# Reshaping an antibody against a plasmid stabilization system protein

The surface this antibody covered was mostly helical, with aromatic and aliphatic side chains set among charged ones. It belonged to a plasmid stabilization system protein, and the binder was an Fv, a pair of heavy- and light-chain variable domains.

Target sequence: MAEIVWTEEAERWLRDIHDYIASDNSVAAAKVITGIFEKSQELRRFPKIGHKYRDEPEGEIRILLYGHYRIAYLLRPSQAIDVLGVFHGALDIARYFP

Starting design: VH: QVQLVQSGAEVKKPGSSVKVSCKASGGIFRFDIFSWVRQAPGQGLEWMGWILVLVGFTNYAQKFQGRVIITADESSNTAYMELNSLKSEDTAVYYCAKEGLGGSSSSDYDGINALDIWGQGTMVTVSS VL: DIVLTQTPLSLPVSLGDQASISCRSSQSVVNDFGNTLLHWYLQKPGQSPKLLIYKVSNRFSGVPDRFSGSGSGTDFTLKISRVEAEDLGVYFCSQNIFDKPVTFGAGTKLELK

The two are predicted to dock like this:
Amino acid sequence: MAEIVWTEEAERWLRDIHDYIASDNSVAAAKVITGIFEKSQELRRFPKIGHKYRDEPEGEIRILLYGHYRIAYLLRPSQAIDVLGVFHGALDIARYFP
Amino acid sequence: QVQLVQSGAEVKKPGSSVKVSCKASGGIFRFDIFSWVRQAPGQGLEWMGWILVLVGFTNYAQKFQGRVIITADESSNTAYMELNSLKSEDTAVYYCAKEGLGGSSSSDYDGINALDIWGQGTMVTVSS
Amino acid sequence: DIVLTQTPLSLPVSLGDQASISCRSSQSVVNDFGNTLLHWYLQKPGQSPKLLIYKVSNRFSGVPDRFSGSGSGTDFTLKISRVEAEDLGVYFCSQNIFDKPVTFGAGTKLELK
Repeated sequence: MAEIVWTEEAERWLRDIHDYIASDNSVAAAKVITGIFEKSQELRRFPKIGHKYRDEPEGEIRILLYGHYRIAYLLRPSQAIDVLGVFHGALDIARYFP
Repeated sequence: QVQLVQSGAEVKKPGSSVKVSCKASGGIFRFDIFSWVRQAPGQGLEWMGWILVLVGFTNYAQKFQGRVIITADESSNTAYMELNSLKSEDTAVYYCAKEGLGGSSSSDYDGINALDIWGQGTMVTVSS
Repeated sequence: DIVLTQTPLSLPVSLGDQASISCRSSQSVVNDFGNTLLHWYLQKPGQSPKLLIYKVSNRFSGVPDRFSGSGSGTDFTLKISRVEAEDLGVYFCSQNIFDKPVTFGAGTKLELK
């Protein structure tokens, strides 16, 4: 199975998503971020299940969909995975990966 | 290789408070959930609450709402449970237990979503 | 709260017997990912509980293959194909659906006749 590391940037996205929702509903906020995290764990068995976004020298950037959220991850040649960020909606992901 | 080591047994008077610690030898991973579960002598298991370490969100059983405070301190790799306004029926062994949502340092994660690591238990006796 | 009803509460056996323990849930324990969050723990005398089976049928690391879990809907079963002395103790089923209190069954004591 692939090893998954959440980057500090991706963690900050989770905290921001939680904080935004928690102003209205703290249980829903916790449920959303744990759901996003749990969805990312599918990559351990299926590292290529997300669609390919582009090639990088370090590997492939891929996008895994979870409801309205997009989980951006780097799949390395070693099969290690770095979760790079979590985005809501149809944001232009190139804006966050210059 | 993660181990949870709890603080020692305590004897308390009714109306007082107890704070039990639970130190993780492998560190607290920010995606961990720590639960506190108690067991009165000769009885079954009773869940008290849990904390999601990443954001400090706590969920308490209704029975303990207002009396229990669950916290975690990443700098000391320690989770805590404080139970206030103690009564004789609070005499029990108190367990901490964790489940990992996953992360870079969890060697045993594979989507378990269950309490896979338990502390040794802390006996709390409430008597006059 | 989701109530878990275990039967039997006491299960006397001889070593080598097959054992079967039932857990019935008062409502669904399926999460939004389609996972059934029903787990089994074993508490040996004088010890903390230990995870045995997670998500109905998955054996935790180091659990012998004589243990198996099954179930559908709200009815779940733990089976031991050949009871050994190290299997004696109290078995608990548990559920941990995220937005509800975690609950345990009352326990089933597996003991020698």

All structures, and every verdict on binding, came from computation rather than measurement. Numbering runs sequentially along each chain, not by an antibody convention. Binder residues are labelled heavy-chain or light-chain; the rest are the target's. Each trial was compared with the baseline, the best design up to that point.

## 1. Heavy-chain N113S

Introducing heavy-chain N113S was predicted to lower binding sharply. The asparagine, in CDR-H3, had only grazed target E38, and with serine the complex could not be modelled reliably. So faint a contact hardly explained the loss.

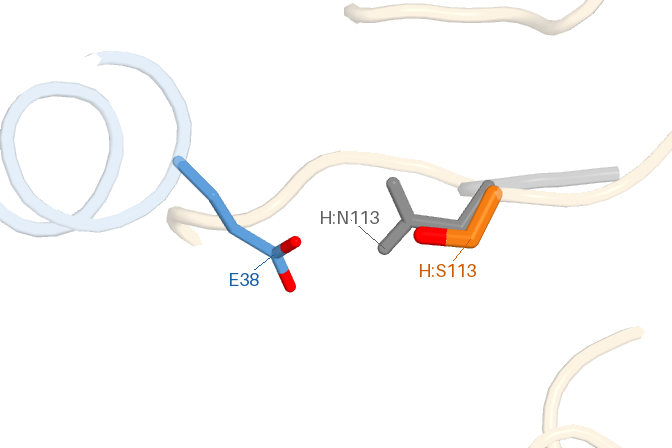
Heavy-chain N113S overlaid on the earlier pose near E38, with the old side chain gray, the new one orange and the target blue. Throughout, dashed lines are the polar contacts of just the one model drawn; a bond that most other predictions lack is treated as absent in the text.

## 2. Heavy-chain I33S, light-chain F60Y

Heavy-chain I33S with light-chain F60Y was computed to be favorable for binding. Neither position, in CDR-H1 and CDR-L2 respectively, steadily touched the target before or after, suggesting an indirect effect. Heavy-chain L52 gained packing on A30, heavy-chain L54 reached F37, and heavy-chain D110 formed a salt bridge with R44. Some packing on L14 and target I33 disappeared, as did the light-chain D99 bridge to K31. Both swaps entered the baseline.

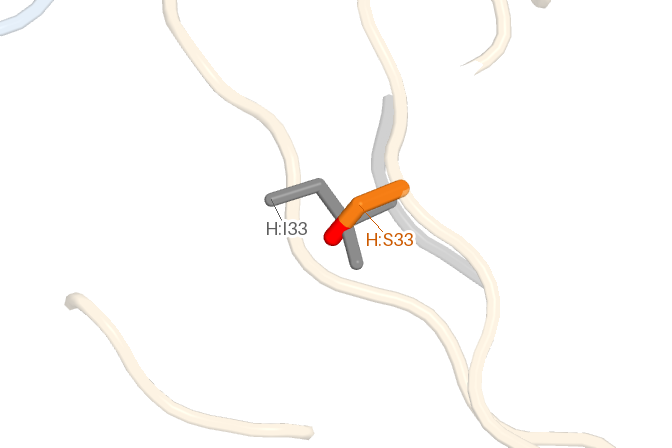
Heavy-chain I33S, with no target residue near enough to draw.

## 3. Heavy-chain S105N

The heavy-chain S105N variant was predicted to bind far less tightly than the baseline. The CDR-H3 serine had rested against E3, on a target strand, whereas asparagine made no lasting contact. Heavy-chain L52 also lost A30 and T34, so the loop change may have disturbed the wider fit.

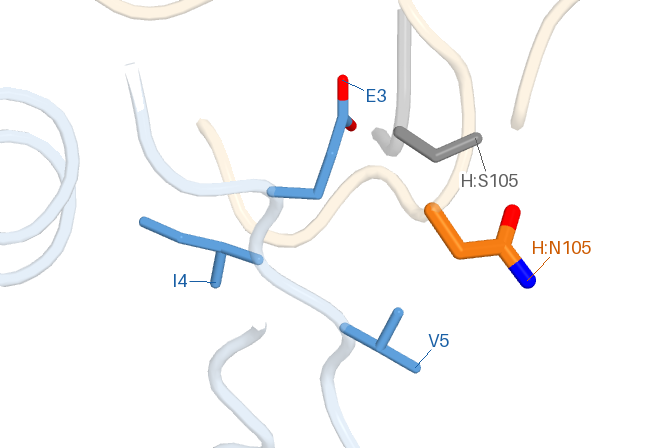
Heavy-chain S105N beside target E3, I4 and V5.

## 4. Heavy-chain G102H, light-chain D99S

Heavy-chain G102H with light-chain D99S hurt predicted binding badly. The CDR-H3 glycine had skimmed F37 and Q41, and the CDR-L3 aspartate V27 and K31; the variant had no dependable placement. Histidine may have crowded the helix, or the lost negative charge near K31 may have mattered.

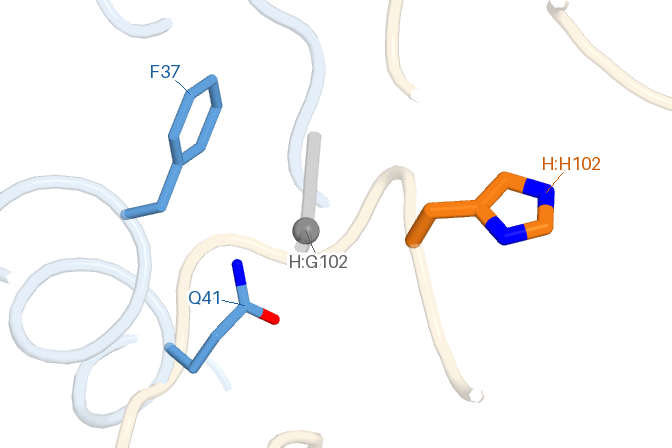
Heavy-chain G102H overlaid on the earlier pose near F37 and Q41.

## 5. Heavy-chain R30S, heavy-chain L54I

Introducing heavy-chain R30S and L54I was expected to leave binding about intact. In CDR-H1, serine traded arginine's salt bridge with E11 for a hydrogen bond and removed a positive charge near R15. In CDR-H2, isoleucine kept L14 and R15 but lost F37. Contacts elsewhere shifted both ways, perhaps cancelling out, and the baseline stood.

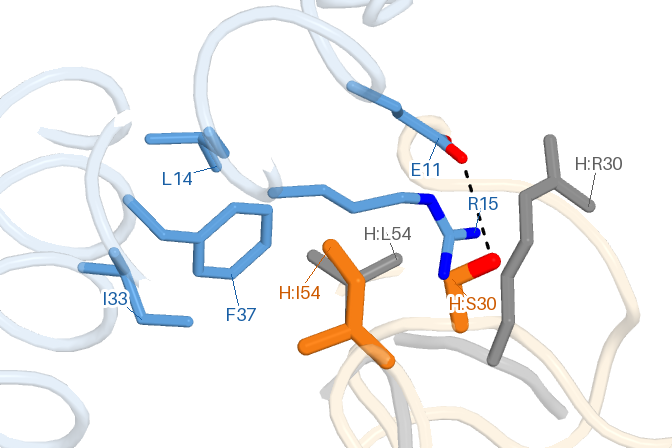
Heavy-chain R30S and L54I among target E11, L14, R15, I33 and F37.

## 6. Heavy-chain L101I, heavy-chain D110R

Heavy-chain L101I with D110R, both in CDR-H3, was computed to be strongly unfavorable. Leucine had pressed against F37 and aspartate had paired with R44; afterward, no trustworthy complex emerged. Putting arginine opposite arginine plausibly caused repulsion, although isoleucine's different branching could also have contributed.

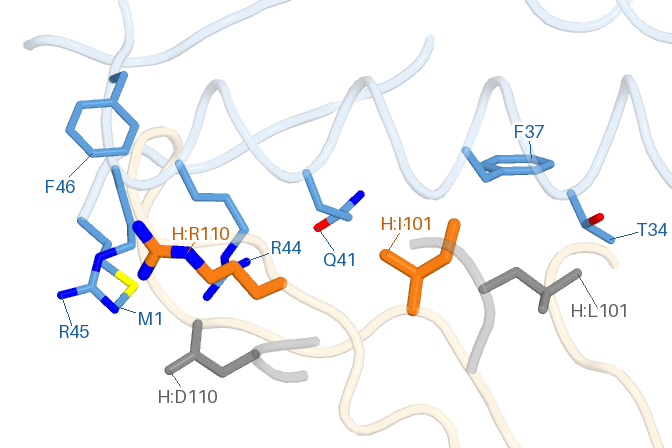
Heavy-chain L101I and D110R overlaid on the earlier pose near F37, R44 and R45.

## 7. Heavy-chain L54F, heavy-chain N113S

The variant carrying heavy-chain L54F and N113S was predicted to bind much less tightly. The leucine had nestled against L14, R15 and F37, the asparagine had brushed E38, and now the binding arrangement was uncertain. Because N113S alone had already done similar damage, phenylalanine could not be singled out.

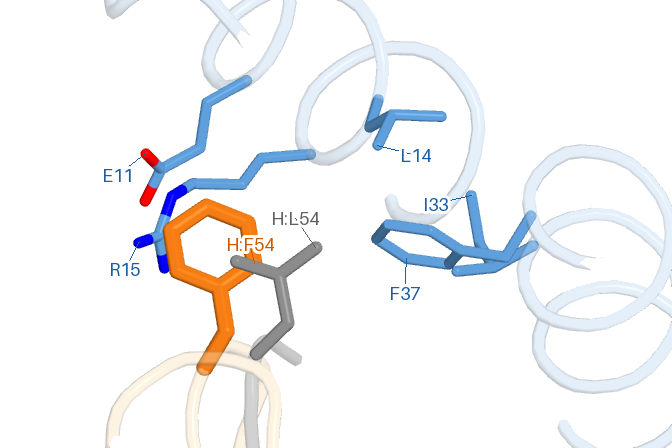
Heavy-chain L54F overlaid on the earlier pose near L14, R15 and F37.

## 8. Heavy-chain G100H

The heavy-chain G100H change helped predicted binding. Neither residue made sustained contact with the target, so contacts offered no explanation. Replacing a flexible glycine may have steadied CDR-H3. The histidine joined the baseline.

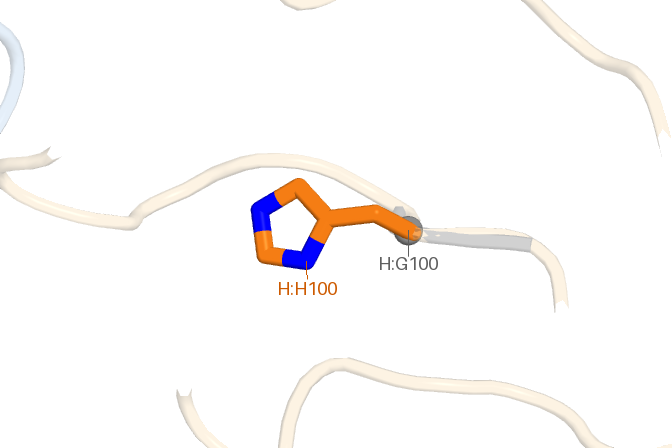
Heavy-chain G100H, with no target residue within drawing range.

## 9. Heavy-chain L101Y, heavy-chain G102N

Introducing heavy-chain L101Y and G102N was predicted to lower binding greatly. Leucine had lain on F37, with glycine just reaching F37 and Q41, and the variant could not be positioned with confidence. Both swaps added bulk where CDR-H3 ran close to the helix, so crowding was one possibility.

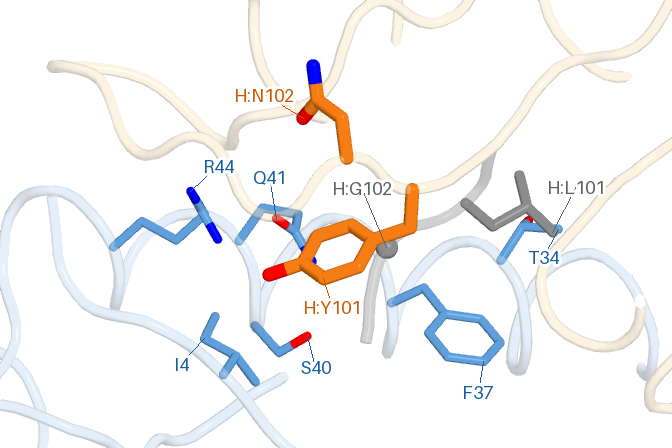
Heavy-chain L101Y and G102N overlaid on the earlier pose near T34, F37 and Q41.

## 10. Heavy-chain S105N

Heavy-chain S105N, now alongside heavy-chain H100, was computed to be roughly neutral for binding. Serine and asparagine alike only brushed E3. The earlier penalty therefore seemed to depend on the surrounding loop, rather than on asparagine itself. The baseline kept serine.

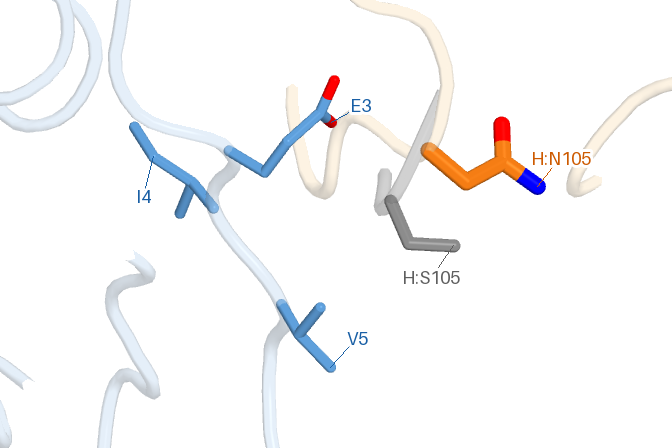
Heavy-chain S105N near target E3, I4 and V5.

## 11. Heavy-chain S107Y, light-chain D32S

With heavy-chain S107Y and light-chain D32S, the complex was predicted to be far weaker. The CDR-H3 serine had no regular target partner, but the CDR-L1 aspartate had formed a salt bridge with K31. No reliable arrangement remained. Losing that charge pair was a plausible cause, though the bulky tyrosine was never tested separately.

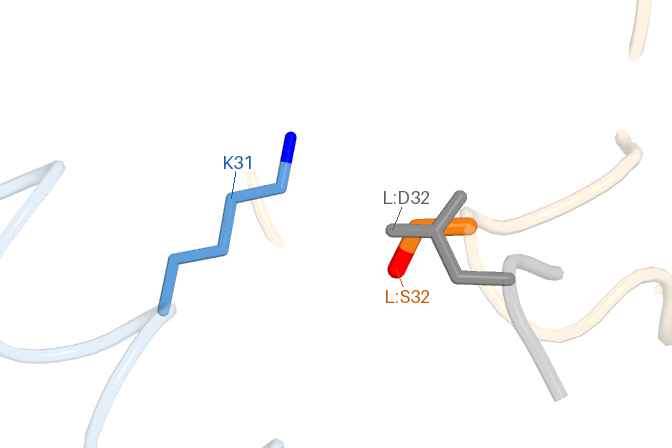
Light-chain D32S beside target K31.

## 12. Heavy-chain L101N, heavy-chain D110T

The heavy-chain L101N and D110T changes together hurt predicted binding severely. Leucine had covered F37, while aspartate by now only skimmed R44; the variant's placement was doubtful. Polar asparagine probably suited the aromatic surface poorly, and threonine removed a charge complementary to the arginine.

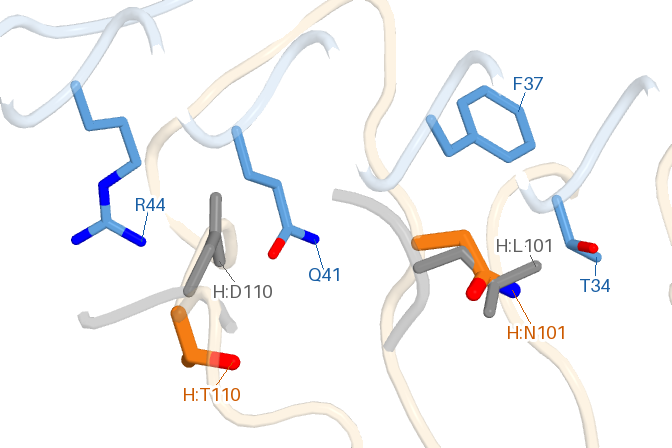
Heavy-chain L101N and D110T near T34, F37, Q41 and R44.

## 13. Heavy-chain F31S, heavy-chain L52F

Introducing heavy-chain F31S and L52F was expected to lower binding steeply. The CDR-H1 phenylalanine had sat against W6, E11 and F37, and the CDR-H2 leucine against A30, I33 and T34. The modelling produced no convincing complex. Serine presumably left the aromatic patch uncovered, while the new ring may have fitted poorly.

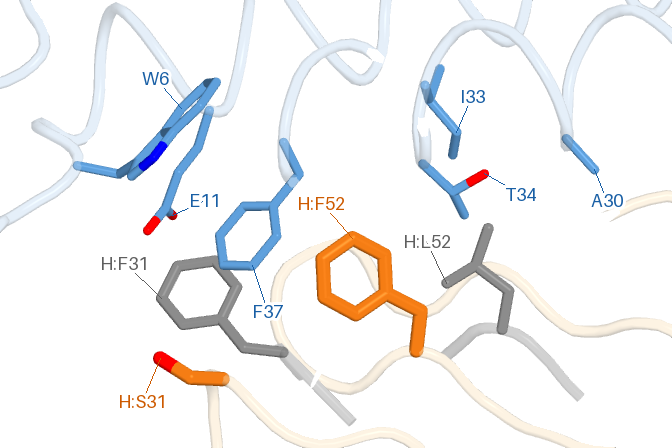
Heavy-chain F31S and L52F among target W6, E11, A30, I33, T34 and F37.

## 14. Heavy-chain F31W

Heavy-chain F31W was computed to be highly unfavorable for binding. Tryptophan kept W6, E11 and F37 and added L14, but heavy-chain L54 lost L14 and F37, and heavy-chain L52 lost A30. Despite gains by heavy-chain V55 and Y109, the larger ring seemed to displace its neighbors from their nonpolar partners.

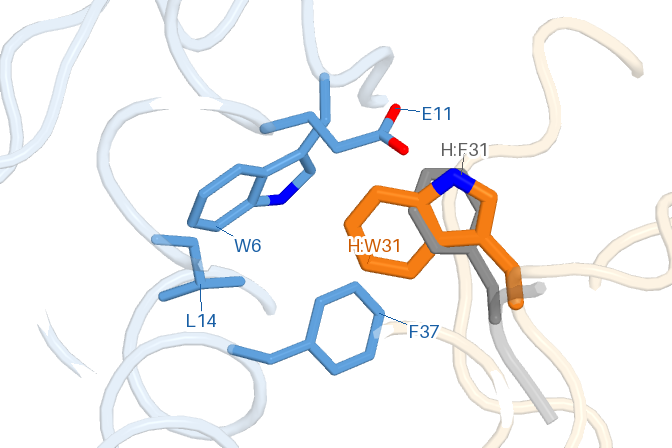
Heavy-chain F31W against target W6, E11, L14 and F37.

## 15. Heavy-chain G56S, light-chain F33L

The variant with heavy-chain G56S and light-chain F33L was predicted to bind more tightly. The CDR-H2 position had no steady target contact either way. In CDR-L1, leucine retained E38, K39 and Y66 while giving up G35. Meanwhile, heavy-chain L101 and G103 gained backbone hydrogen bonds to Q41, and heavy-chain S104 settled against E3. The pair may have let CDR-H3 seat better, and both were carried forward.

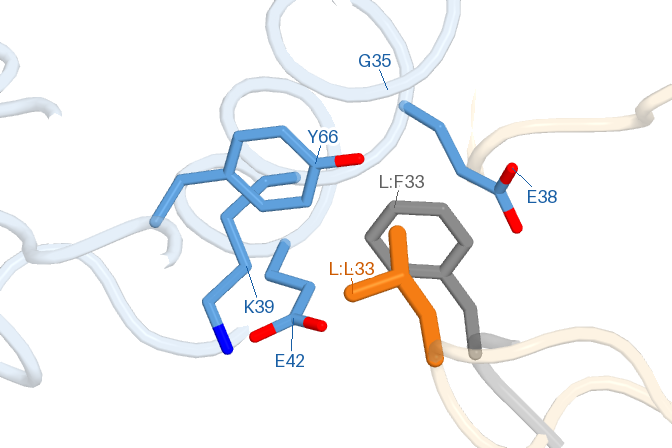
Light-chain F33L near target G35, E38, K39, E42 and Y66.

## 16. Heavy-chain L52F, heavy-chain G111V

Heavy-chain L52F with G111V hurt predicted binding heavily. Phenylalanine kept I33 and T34 but lost A30. In CDR-H3, valine pressed on Q41, where glycine had grazed Q41 and R44. Heavy-chain L101 lost its hydrogen bond to Q41, and heavy-chain S104 lost both E3 and its backbone pairing with I4. Added bulk at either site may have unseated the loop.

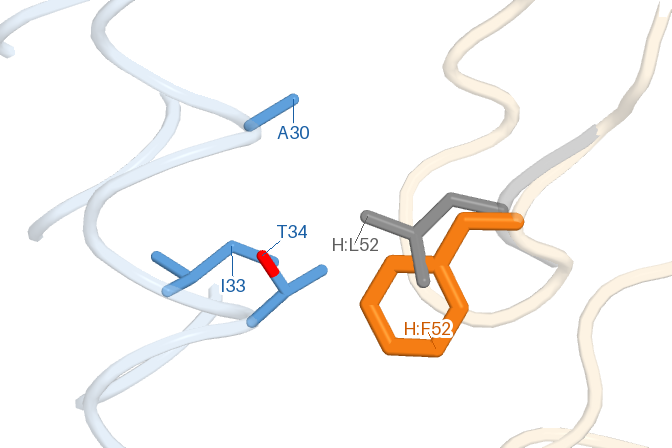
Heavy-chain L52F against target A30, I33 and T34.

## What this target wants

The best design came from trial 15 and carried heavy-chain I33S, G56S and G100H with light-chain F33L and F60Y. Its interface was modelled confidently, and its predicted binding far exceeded the starting design's.

Final design: VH: QVQLVQSGAEVKKPGSSVKVSCKASGGIFRFDSFSWVRQAPGQGLEWMGWILVLVSFTNYAQKFQGRVIITADESSNTAYMELNSLKSEDTAVYYCAKEHLGGSSSSDYDGINALDIWGQGTMVTVSS VL: DIVLTQTPLSLPVSLGDQASISCRSSQSVVNDLGNTLLHWYLQKPGQSPKLLIYKVSNRYSGVPDRFSGSGSGTDFTLKISRVEAEDLGVYFCSQNIFDKPVTFGAGTKLELK

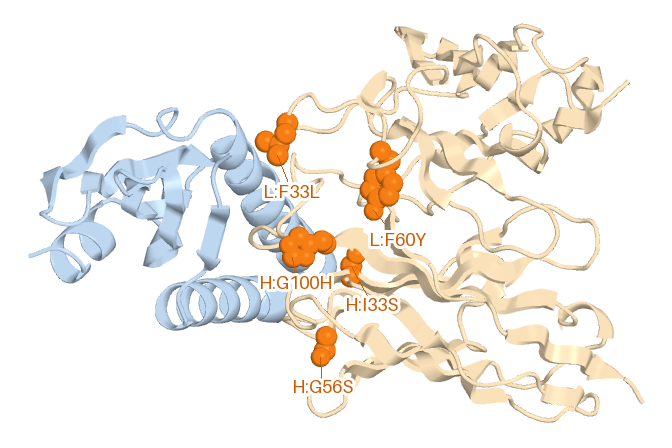
The final complex, with the target pale blue, the binder pale orange and side chains differing from the start as orange spheres.

The predictions favored closely fitted nonpolar side chains at the center: heavy-chain F31 on W6 and F37, heavy-chain L52 on A30, I33 and T34, and heavy-chain L54 and L101 around F37. Heavy-chain F57 and light-chain F98 extended that cover around A30, while leucine sufficed at light-chain position 33.

Around this core, they favored keeping acidic residues at heavy-chain 110, near R44 and R45, and light-chain 32, which had paired with K31, though neither was tested alone. Heavy-chain N113 stayed beside E38, and the CDR-H3 backbone bonded to Q41 and I4. The arginine facing E11 appeared less essential.

Most retained swaps lay outside direct contact, so supporting positions were worth exploring. The predictions argued against tryptophan at heavy-chain 31 and serine at heavy-chain 113 and, on evidence from paired swaps only, against replacing heavy-chain L101 or enlarging heavy-chain L52, G102 or G111.